A surface of hydrophobic side chains and exposed backbone sets a binder two tasks: to cover the greasy groups closely, and to offer hydrogen bonds to the peptide groups it takes out of water. This site on pyrroline-5-carboxylate reductase from Flavobacteriaceae poses both to an antibody Fv. All structures and binding effects described here are computed predictions, not laboratory measurements.

Target sequence: MKVLVIGAGNMGLTYAEGMSKSKLLKKKNIMVLDKSEEKLQALHKIAHFDAFDALEDCVPKADIIFVAVKPYHAEDVFKSIQALVKPQQIIISIMQV

Starting Fv: VH: EVQLQQSGAELVRPGALVKLSCKASGFTFSRSIMHWVKQRPEQGLEWIGRIFIIIDSIIYDPKFQGKASITADTSSNTAYLQLSSLTSEDTAVYYCARPLDLVSPFYLGYWGQGTSVTVSS VL: DIQMTQSPASLSVSVGETVTITCRASENIYNILAWYQQKQGKSPQLLVYAASKLADGVPSRFSGSGSGTQYSLKINSLQSEDFGNYYCQHGDFLSPWTFGGGTKLEIK

Predicted structure:
Amino acid sequence: MKVLVIGAGNMGLTYAEGMSKSKLLKKKNIMVLDKSEEKLQALHKIAHFDAFDALEDCVPKADIIFVAVKPYHAEDVFKSIQALVKPQQIIISIMQV
Amino acid sequence: EVQLQQSGAELVRPGALVKLSCKASGFTFSRSIMHWVKQRPEQGLEWIGRIFIIIDSIIYDPKFQGKASITADTSSNTAYLQLSSLTSEDTAVYYCARPLDLVSPFYLGYWGQGTSVTVSS
Amino acid sequence: DIQMTQSPASLSVSVGETVTITCRASENIYNILAWYQQKQGKSPQLLVYAASKLADGVPSRFSGSGSGTQYSLKINSLQSEDFGNYYCQHGDFLSPWTFGGGTKLEIK
Repeated sequence: MKVLVIGAGNMGLTYAEGMSKSKLLKKKNIMVLDKSEEKLQALHKIAHFDAFDALEDCVPKADIIFVAVKPYHAEDVFKSIQALVKPQQIIISIMQV
Repeated sequence: EVQLQQSGAELVRPGALVKLSCKASGFTFSRSIMHWVKQRPEQGLEWIGRIFIIIDSIIYDPKFQGKASITADTSSNTAYLQLSSLTSEDTAVYYCARPLDLVSPFYLGYWGQGTSVTVSS
Repeated sequence: DIQMTQSPASLSVSVGETVTITCRASENIYNILAWYQQKQGKSPQLLVYAASKLADGVPSRFSGSGSGTQYSLKINSLQSEDFGNYYCQHGDFLSPWTFGGGTKLEIK
């Protein structure tokens, strides 16, 4: 089972770290996406998650997708992933809507 | 139609154990999150915990750690709440509830009818 | 740990009046707030989510508002079926959820 967290802000990182403590998930099963190269490098060093900067490289691989971006980015994220998502994938928003 | 059908009322003795059930229909149970809520007579609502079923991720309120055990059986679409070492403080109505949807997961849109547990002294 | 302080604990009002119930969070909860109605002998029902959005089938005389740490539920032109208990709630995915202490709305 693979989990994707879209957004490596404080909320996204808290979610990735929290889920890595699950019985069924390990850090290798958790992907994190952010467009900031500096955030991805820092995240990789500290949290050891699989880090991505392109949606097409991670969205198709995920079973569960957490949307952890600020509300004003959320619509753009949903539009961007529409062509990539499949019916069996679970999408969860942890942003305020 | 989303439905959460809870098991019948329980009359139990102090120190016993009880297992309450919540049978789901009208949605994909394995992809869902189930919450449990306690309400003592003439009292407010207390959150017990929740299970994200597909990853078996369970969180409890600290007040219920060691008291409550939340499980789910995907073959029967049933969530369970087990209460151990019962005391009069456990006399309450217990609700199962499901989020409105997974893009609005912080709000309980669907509730079971409640199960009354009475712990006789 | 986030605490929710709901006030008043009870209200005695007449049909046709307008009421406001408030809920205060111990820190910013970013509009992640729900309001529930519970009539005598019934399960709670979701009225408002995301601080201000009405759940399906909820009459327009109900409205939610607020931001930051201060939130309100308003009932305009109270009807006889609106009497009962009201609860606010905050929660996130990885931490315990908290209900407000409740407000009992009674007929005067």

Residues are numbered sequentially along each chain, not by an antibody scheme. The target's strands present Ile64, Phe66, Ile90 and Ile92, with Tyr15 on a helix and Ile94 in a loop. At the start, the heavy-chain loops cover the strands, while light-chain CDR-L3 lies against Tyr15.

In trial 1, the heavy-chain P105I + light-chain L94S variant should bind less tightly than the starting design. Heavy-chain Pro105 originally rests on target Ile92, and light-chain Leu94 on target Tyr15 and Gly18. The variant has no reliable modelled placement, so a looser CDR-H3 and lost hydrophobic cover are only possible explanations.

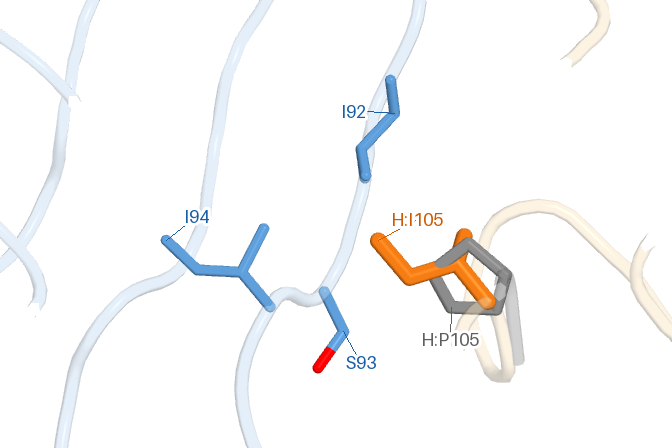
Heavy-chain P105I, with the old side chain gray, the new one orange, and target Ile92, Ser93 and Ile94 blue. In every panel, a dashed line is a polar contact in that particular model; the text follows the consensus of the predictions, so the two can differ.

In trial 2, light-chain K53N + L94V is predicted to leave the antibody a poorer binder than the start. Lys53 donates a hydrogen bond to the backbone of target Val97, which the shorter asparagine may not reach. Valine likewise has less reach toward target Tyr15 than leucine, though the new contacts are uncertain.

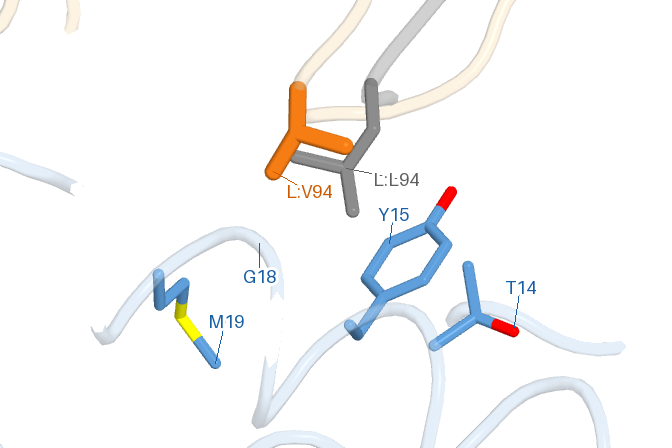
Light-chain L94V beside target Thr14, Tyr15, Gly18 and Met19.

In trial 3, the interaction made by heavy-chain R31E + I54W is expected to lose strength. Arg31 bonds to the backbone of target Gln88 and Gln89, and both original residues touch target Ile90. No dependable complex emerges, but glutamate cannot donate hydrogen bonds as arginine does, and tryptophan may be too bulky.

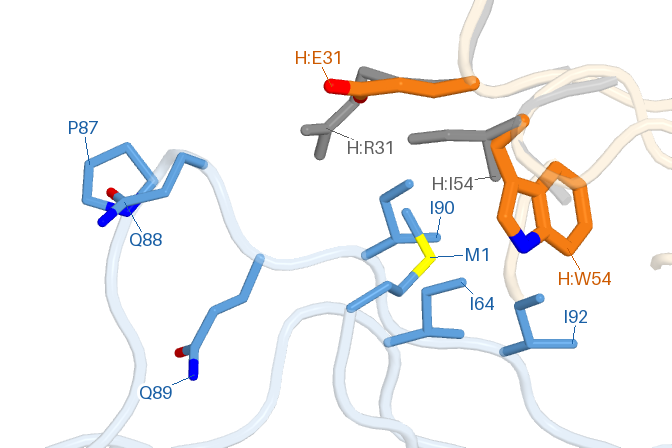
Heavy-chain R31E + I54W laid onto the earlier pose, near target Gln88, Gln89 and Ile90.

For heavy-chain Y107K + light-chain L94P, trial 4, predicted binding deteriorates. Tyr107 only grazes target Gln96, whereas Leu94 lies against the target helix. Proline could shrink that contact and bend CDR-L3, but the variant's position is too uncertain to tell.

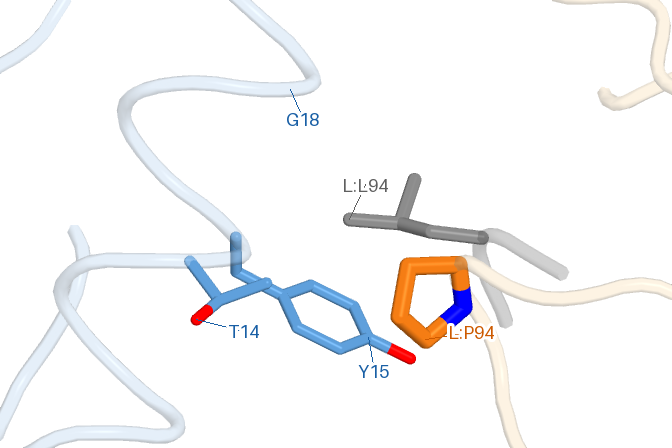
Light-chain L94P laid onto the earlier pose, with target Thr14, Tyr15 and Gly18.

All told, heavy-chain F52Y + L102Q, trial 5, is modelled to bind more weakly, so the start remains the best design so far. Phe52 covers target Ile64 and Ile92, while Leu102 meets target Ile92 and pairs backbone to backbone with Ser93. Both mutations bring polar groups to a greasy patch, a plausible cost, although no clear binding geometry confirms it.

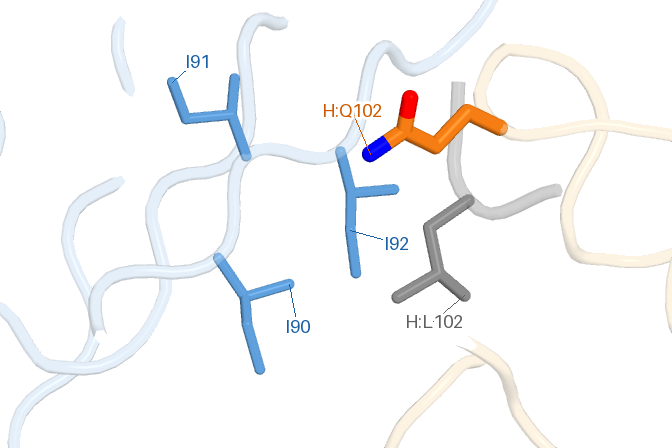
Heavy-chain L102Q beside target Ile90, Ile91 and Ile92.

In trial 6, heavy-chain F106D + light-chain L94Y should bind far more tightly than the start. Light-chain Tyr94 lies against target Met11, Tyr15 and Ile94 and hydrogen-bonds to the Ile94 backbone. Heavy-chain Phe106 previously covered that isoleucine, but Asp106 makes no lasting contact. Tyrosine seems to take over the patch with a ring for packing and a hydroxyl for bonding, though the two mutations cannot be credited separately.

The antibody also shifts. Heavy-chain Phe52 trades target Ile64 for Phe66, heavy-chain Val103 reaches target Phe78, light-chain Tyr30 meets target Val97, and light-chain Phe93 loses its backbone hydrogen bond to target Tyr15. Both mutations are carried forward.

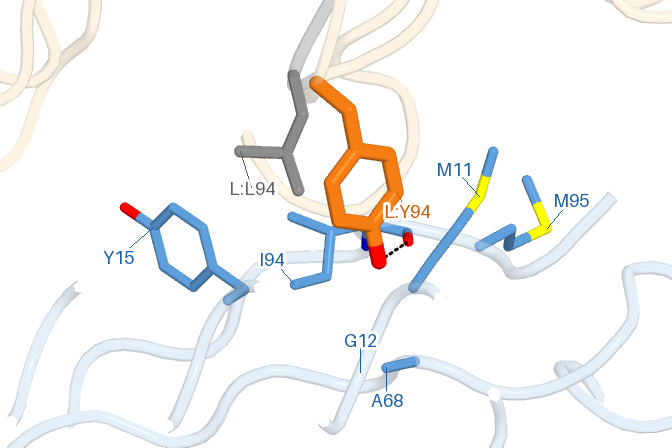
Light-chain L94Y, with the old binder laid onto the new pose, near target Met11, Tyr15 and Ile94.

Against this new best design, heavy-chain I55L + V103I in trial 7 is predicted to make a better binder. In the shifted complex Ile55 only brushes its neighbours, whereas Leu55 settles onto target Ile64 and Phe66, perhaps because it branches farther from the backbone. Ile103 keeps the contact with target Phe78 and adds a carbon. Although heavy-chain Phe52 loses target Ile92, both mutations are kept.

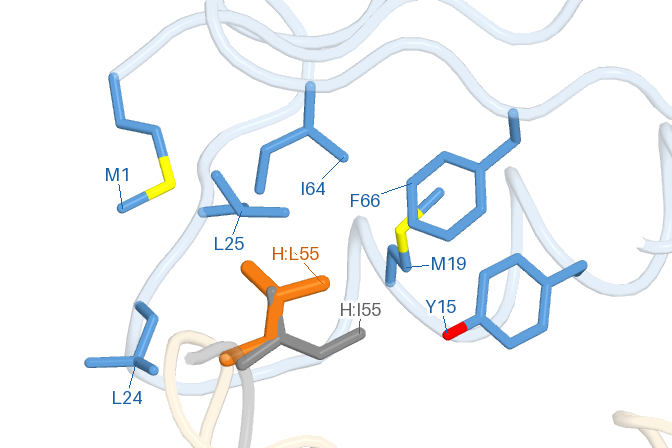
Heavy-chain I55L among target Met1, Leu24, Leu25, Ile64 and Phe66.

In trial 8, the modelled interaction of light-chain I32V + Y94F loses strength against the best design so far. Phe94 still touches target Tyr15 and Ile94 but gives up Met11 and the backbone hydrogen bond, suggesting that the hydroxyl matters. Other changes may contribute: Val32 contacts target Met95 where Ile32 skimmed Val97, heavy-chain Leu55 swaps target Phe66 for Leu25, and heavy-chain Phe52 regains target Ile92.

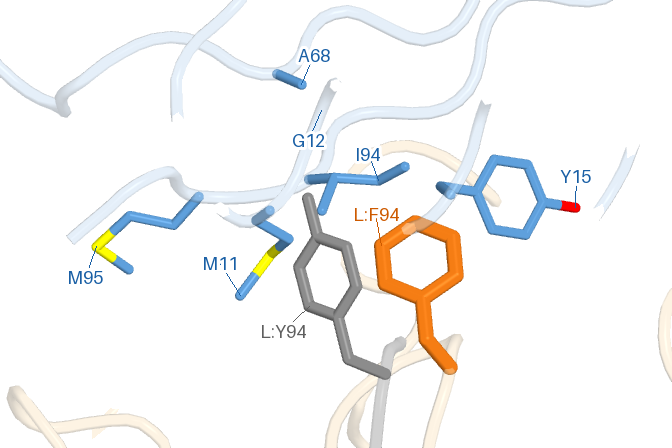
Light-chain Y94F beside target Met11, Tyr15, Ile94 and Met95.

For heavy-chain I54L + L102M, trial 9, binding is expected to deteriorate. Met102 preserves leucine's contacts with target Ile92 and Ser93. Leu54, however, leaves target Ile90 for Met1 and Ile64, and its neighbour Leu55 loses target Phe66. Even conservative exchanges can apparently rearrange the packing of a loop.

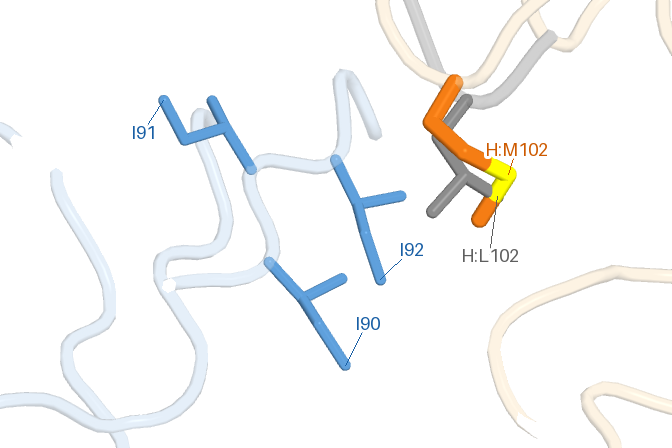
Heavy-chain L102M beside target Ile90, Ile91 and Ile92.

Overall, light-chain D92S + Y94P, trial 10, is computed to bind far more weakly. Asp92 has only a glancing contact with target Met11, but proline can supply neither the aromatic surface nor the hydroxyl of Tyr94. That looks the likelier cost, though the variant cannot be placed with confidence.

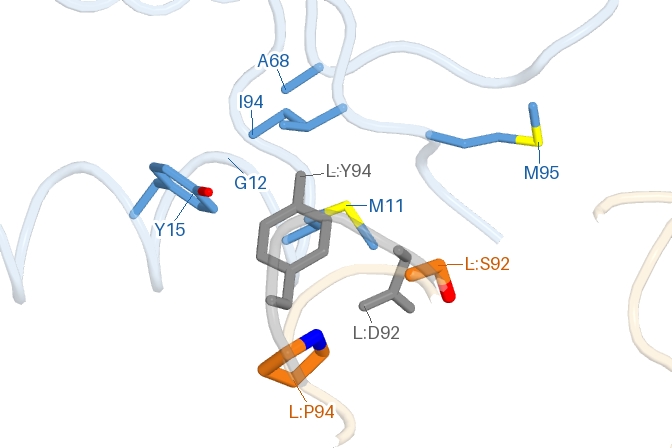
Light-chain D92S + Y94P near target Met11, Tyr15 and Ile94.

In trial 11, light-chain F93K + Y94T should bind much less tightly than the best design so far. Phe93 spans target Tyr15, Phe66, Ile92 and Ile94, bridging helix and strands. The new contacts are unresolved, but lysine would bring a charge into this hydrophobic cluster, and threonine is probably too short to stand in for tyrosine.

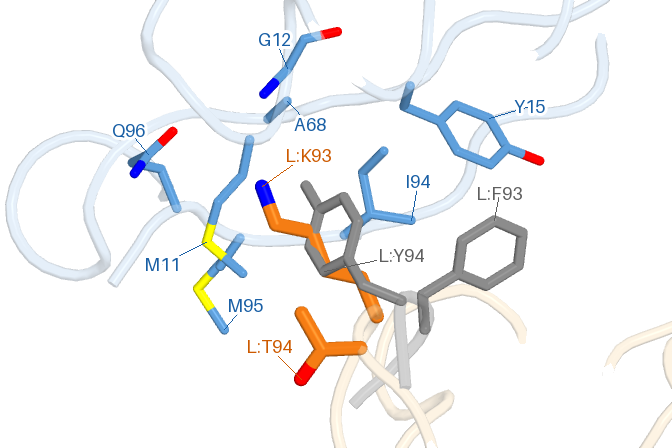
Light-chain F93K + Y94T laid onto the earlier pose, near target Met11, Tyr15 and Ile94.

In trial 12, heavy-chain I33Y + L102V is predicted to leave a far poorer binder, with no settled arrangement on the target. Both positions face target Ile92, Ile33 loosely and Leu102 closely. Tyrosine may crowd that spot, while valine may fall short of it.

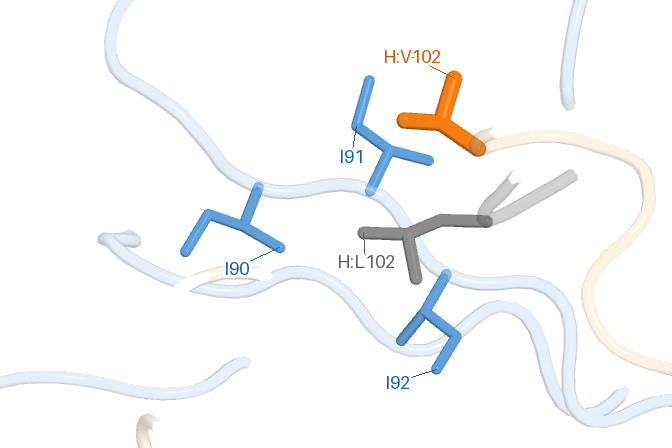
Heavy-chain L102V laid onto the earlier pose, with target Ile90, Ile91 and Ile92.

In trial 13, the interaction made by heavy-chain L102P + I103V is expected to lose a great deal of strength. Pro102 retains the backbone bond with target Ser93 but no longer covers Ile92, although heavy-chain Phe52 returns to that residue. Val103 still meets target Phe78. Backbone pairing alone thus seems insufficient at position 102, though the smaller side chain at 103 may share the cost.

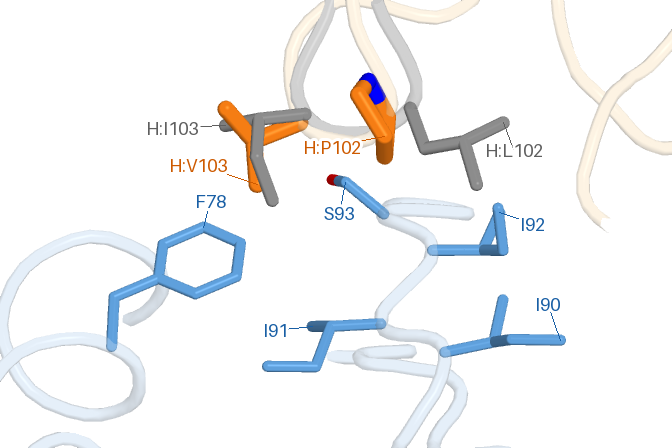
Heavy-chain L102P + I103V with target Phe78, Ile92 and Ser93.

For heavy-chain L55V + light-chain Y30L, trial 14, computed binding worsens. Val55 touches target Met1 instead of Ile64 and Phe66, consistent with a side chain too short to cover the strands. Light-chain Leu30 keeps target Val97 and adds Pro71, and heavy-chain Phe52 regains target Ile92, yet these additions apparently do not compensate.

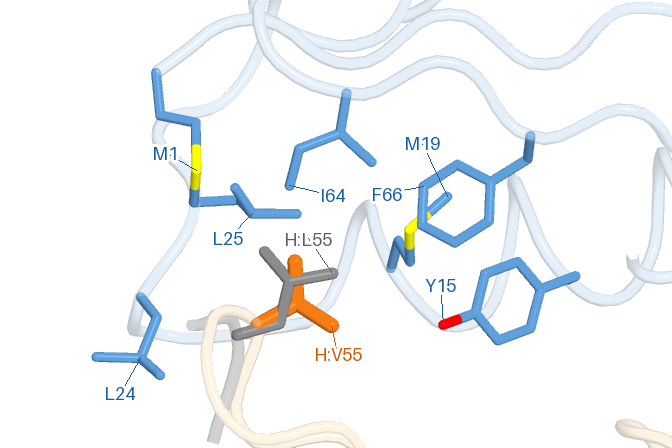
Heavy-chain L55V among target Met1, Leu25, Ile64 and Phe66.

All told, heavy-chain P105N + G109A, trial 15, is predicted to bind more strongly. Pro105 by now rests against target Ser93, whereas Asn105 hydrogen-bonds to its backbone, a good chemical match for an exposed strand. Neither glycine nor alanine at 109 holds a target contact, so any effect there is presumably indirect. Heavy-chain Phe52 and Leu55 also gain target Ile92 and Leu25, respectively. Both mutations join the best design so far.

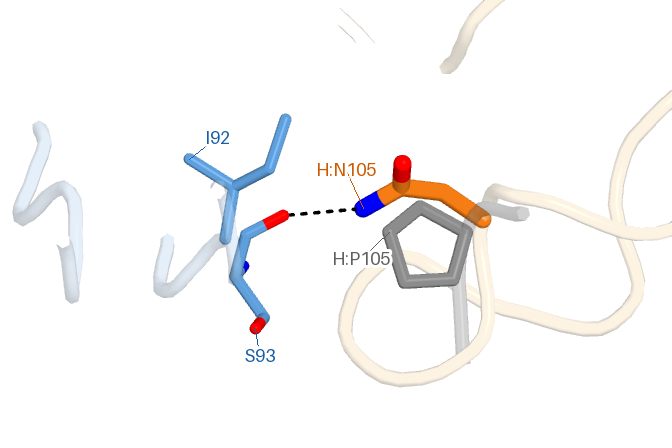
Heavy-chain P105N beside target Ile92 and Ser93.

In trial 16, heavy-chain L102I + light-chain F93Y should bind far less tightly than that design. Both original side chains press on target Ile92. Isoleucine moves a branch next to the backbone that pairs with target Ser93, and tyrosine adds a hydroxyl to a hydrophobic cluster. Either could interfere, but no trustworthy structure distinguishes them.

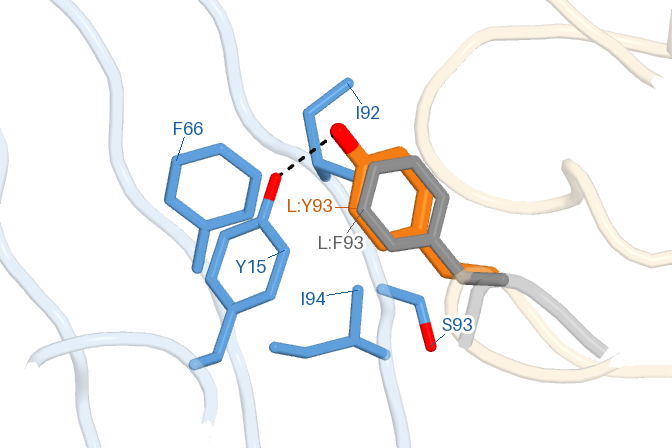
Light-chain F93Y among target Tyr15, Phe66, Ile92 and Ile94.

In trial 17, heavy-chain R31D + light-chain Y94W is predicted to give a much poorer binder. Asp31 stays on target Ile90 but lacks arginine's hydrogen bonds to the backbone of Pro87, Gln88 and Gln89. Trp94 keeps target Tyr15 and reaches Met19, while losing Met11 and both the packing and the hydrogen bond at Ile94. Losing backbone bonds in two places plausibly explains the large drop.

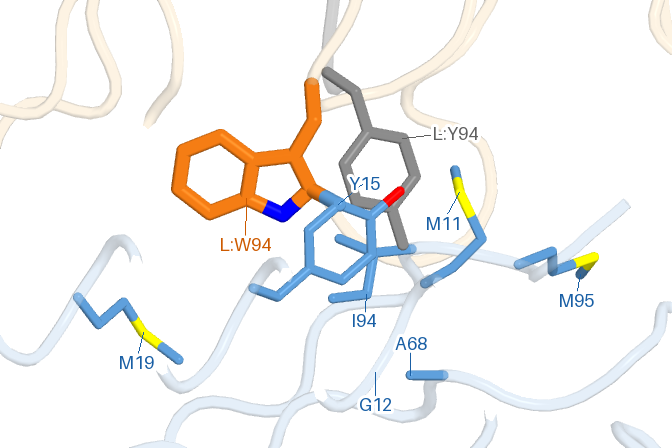
Light-chain Y94W near target Met11, Tyr15, Met19 and Ile94.

The best design overall comes from trial 15 and is predicted to bind far better than the start, with a confidently modelled interface. It carries heavy-chain I55L + V103I + P105N + F106D + G109A and light-chain L94Y.

Final Fv: VH: EVQLQQSGAELVRPGALVKLSCKASGFTFSRSIMHWVKQRPEQGLEWIGRIFIILDSIIYDPKFQGKASITADTSSNTAYLQLSSLTSEDTAVYYCARPLDLISNDYLAYWGQGTSVTVSS VL: DIQMTQSPASLSVSVGETVTITCRASENIYNILAWYQQKQGKSPQLLVYAASKLADGVPSRFSGSGSGTQYSLKINSLQSEDFGNYYCQHGDFYSPWTFGGGTKLEIK

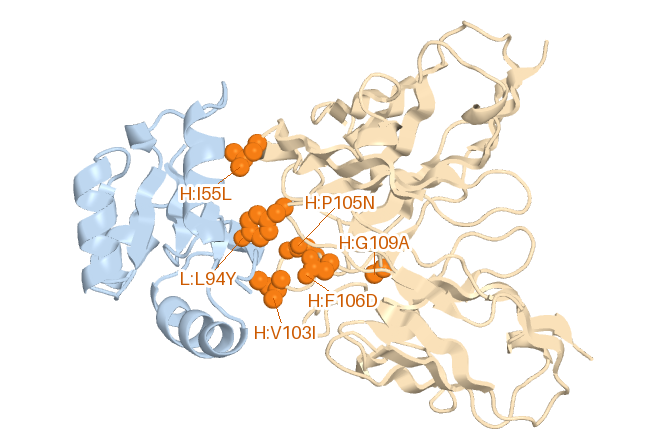
The whole final complex, with the target pale blue, the binder pale orange, and side chains that differ from the start as orange spheres.

For this target, the predictions favor a closely fitted hydrophobic centre. Heavy-chain Phe52 and light-chain Phe93 cover target Phe66 and Ile92, and heavy-chain Leu102 lies on Ile92 while pairing with the Ser93 backbone. Aliphatic heavy-chain residues extend the patch: Ile54 on target Met1 and Ile90, Leu55 on target Leu25, Ile64 and Phe66, and Ile103 on target Phe78, Ile91 and Ser93. Light-chain Tyr30 covers target Val97.

Around that centre, they favor side chains that hydrogen-bond to the target's backbone: heavy-chain Arg31 at Pro87 to Gln89, heavy-chain Asn105 at Ser93, and light-chain Tyr94 at Ile94, with its ring also against target Met11 and Tyr15.

Because the mutations come in pairs, each single preference is an inference. Still, the predictions argue against acidic residues at heavy-chain 31, polar additions to the central phenylalanines, and shortening heavy-chain Leu55. They also discourage replacing heavy-chain Leu102 or light-chain Tyr94, since every variant that does so fares worse, even when the substitute is a close chemical relative.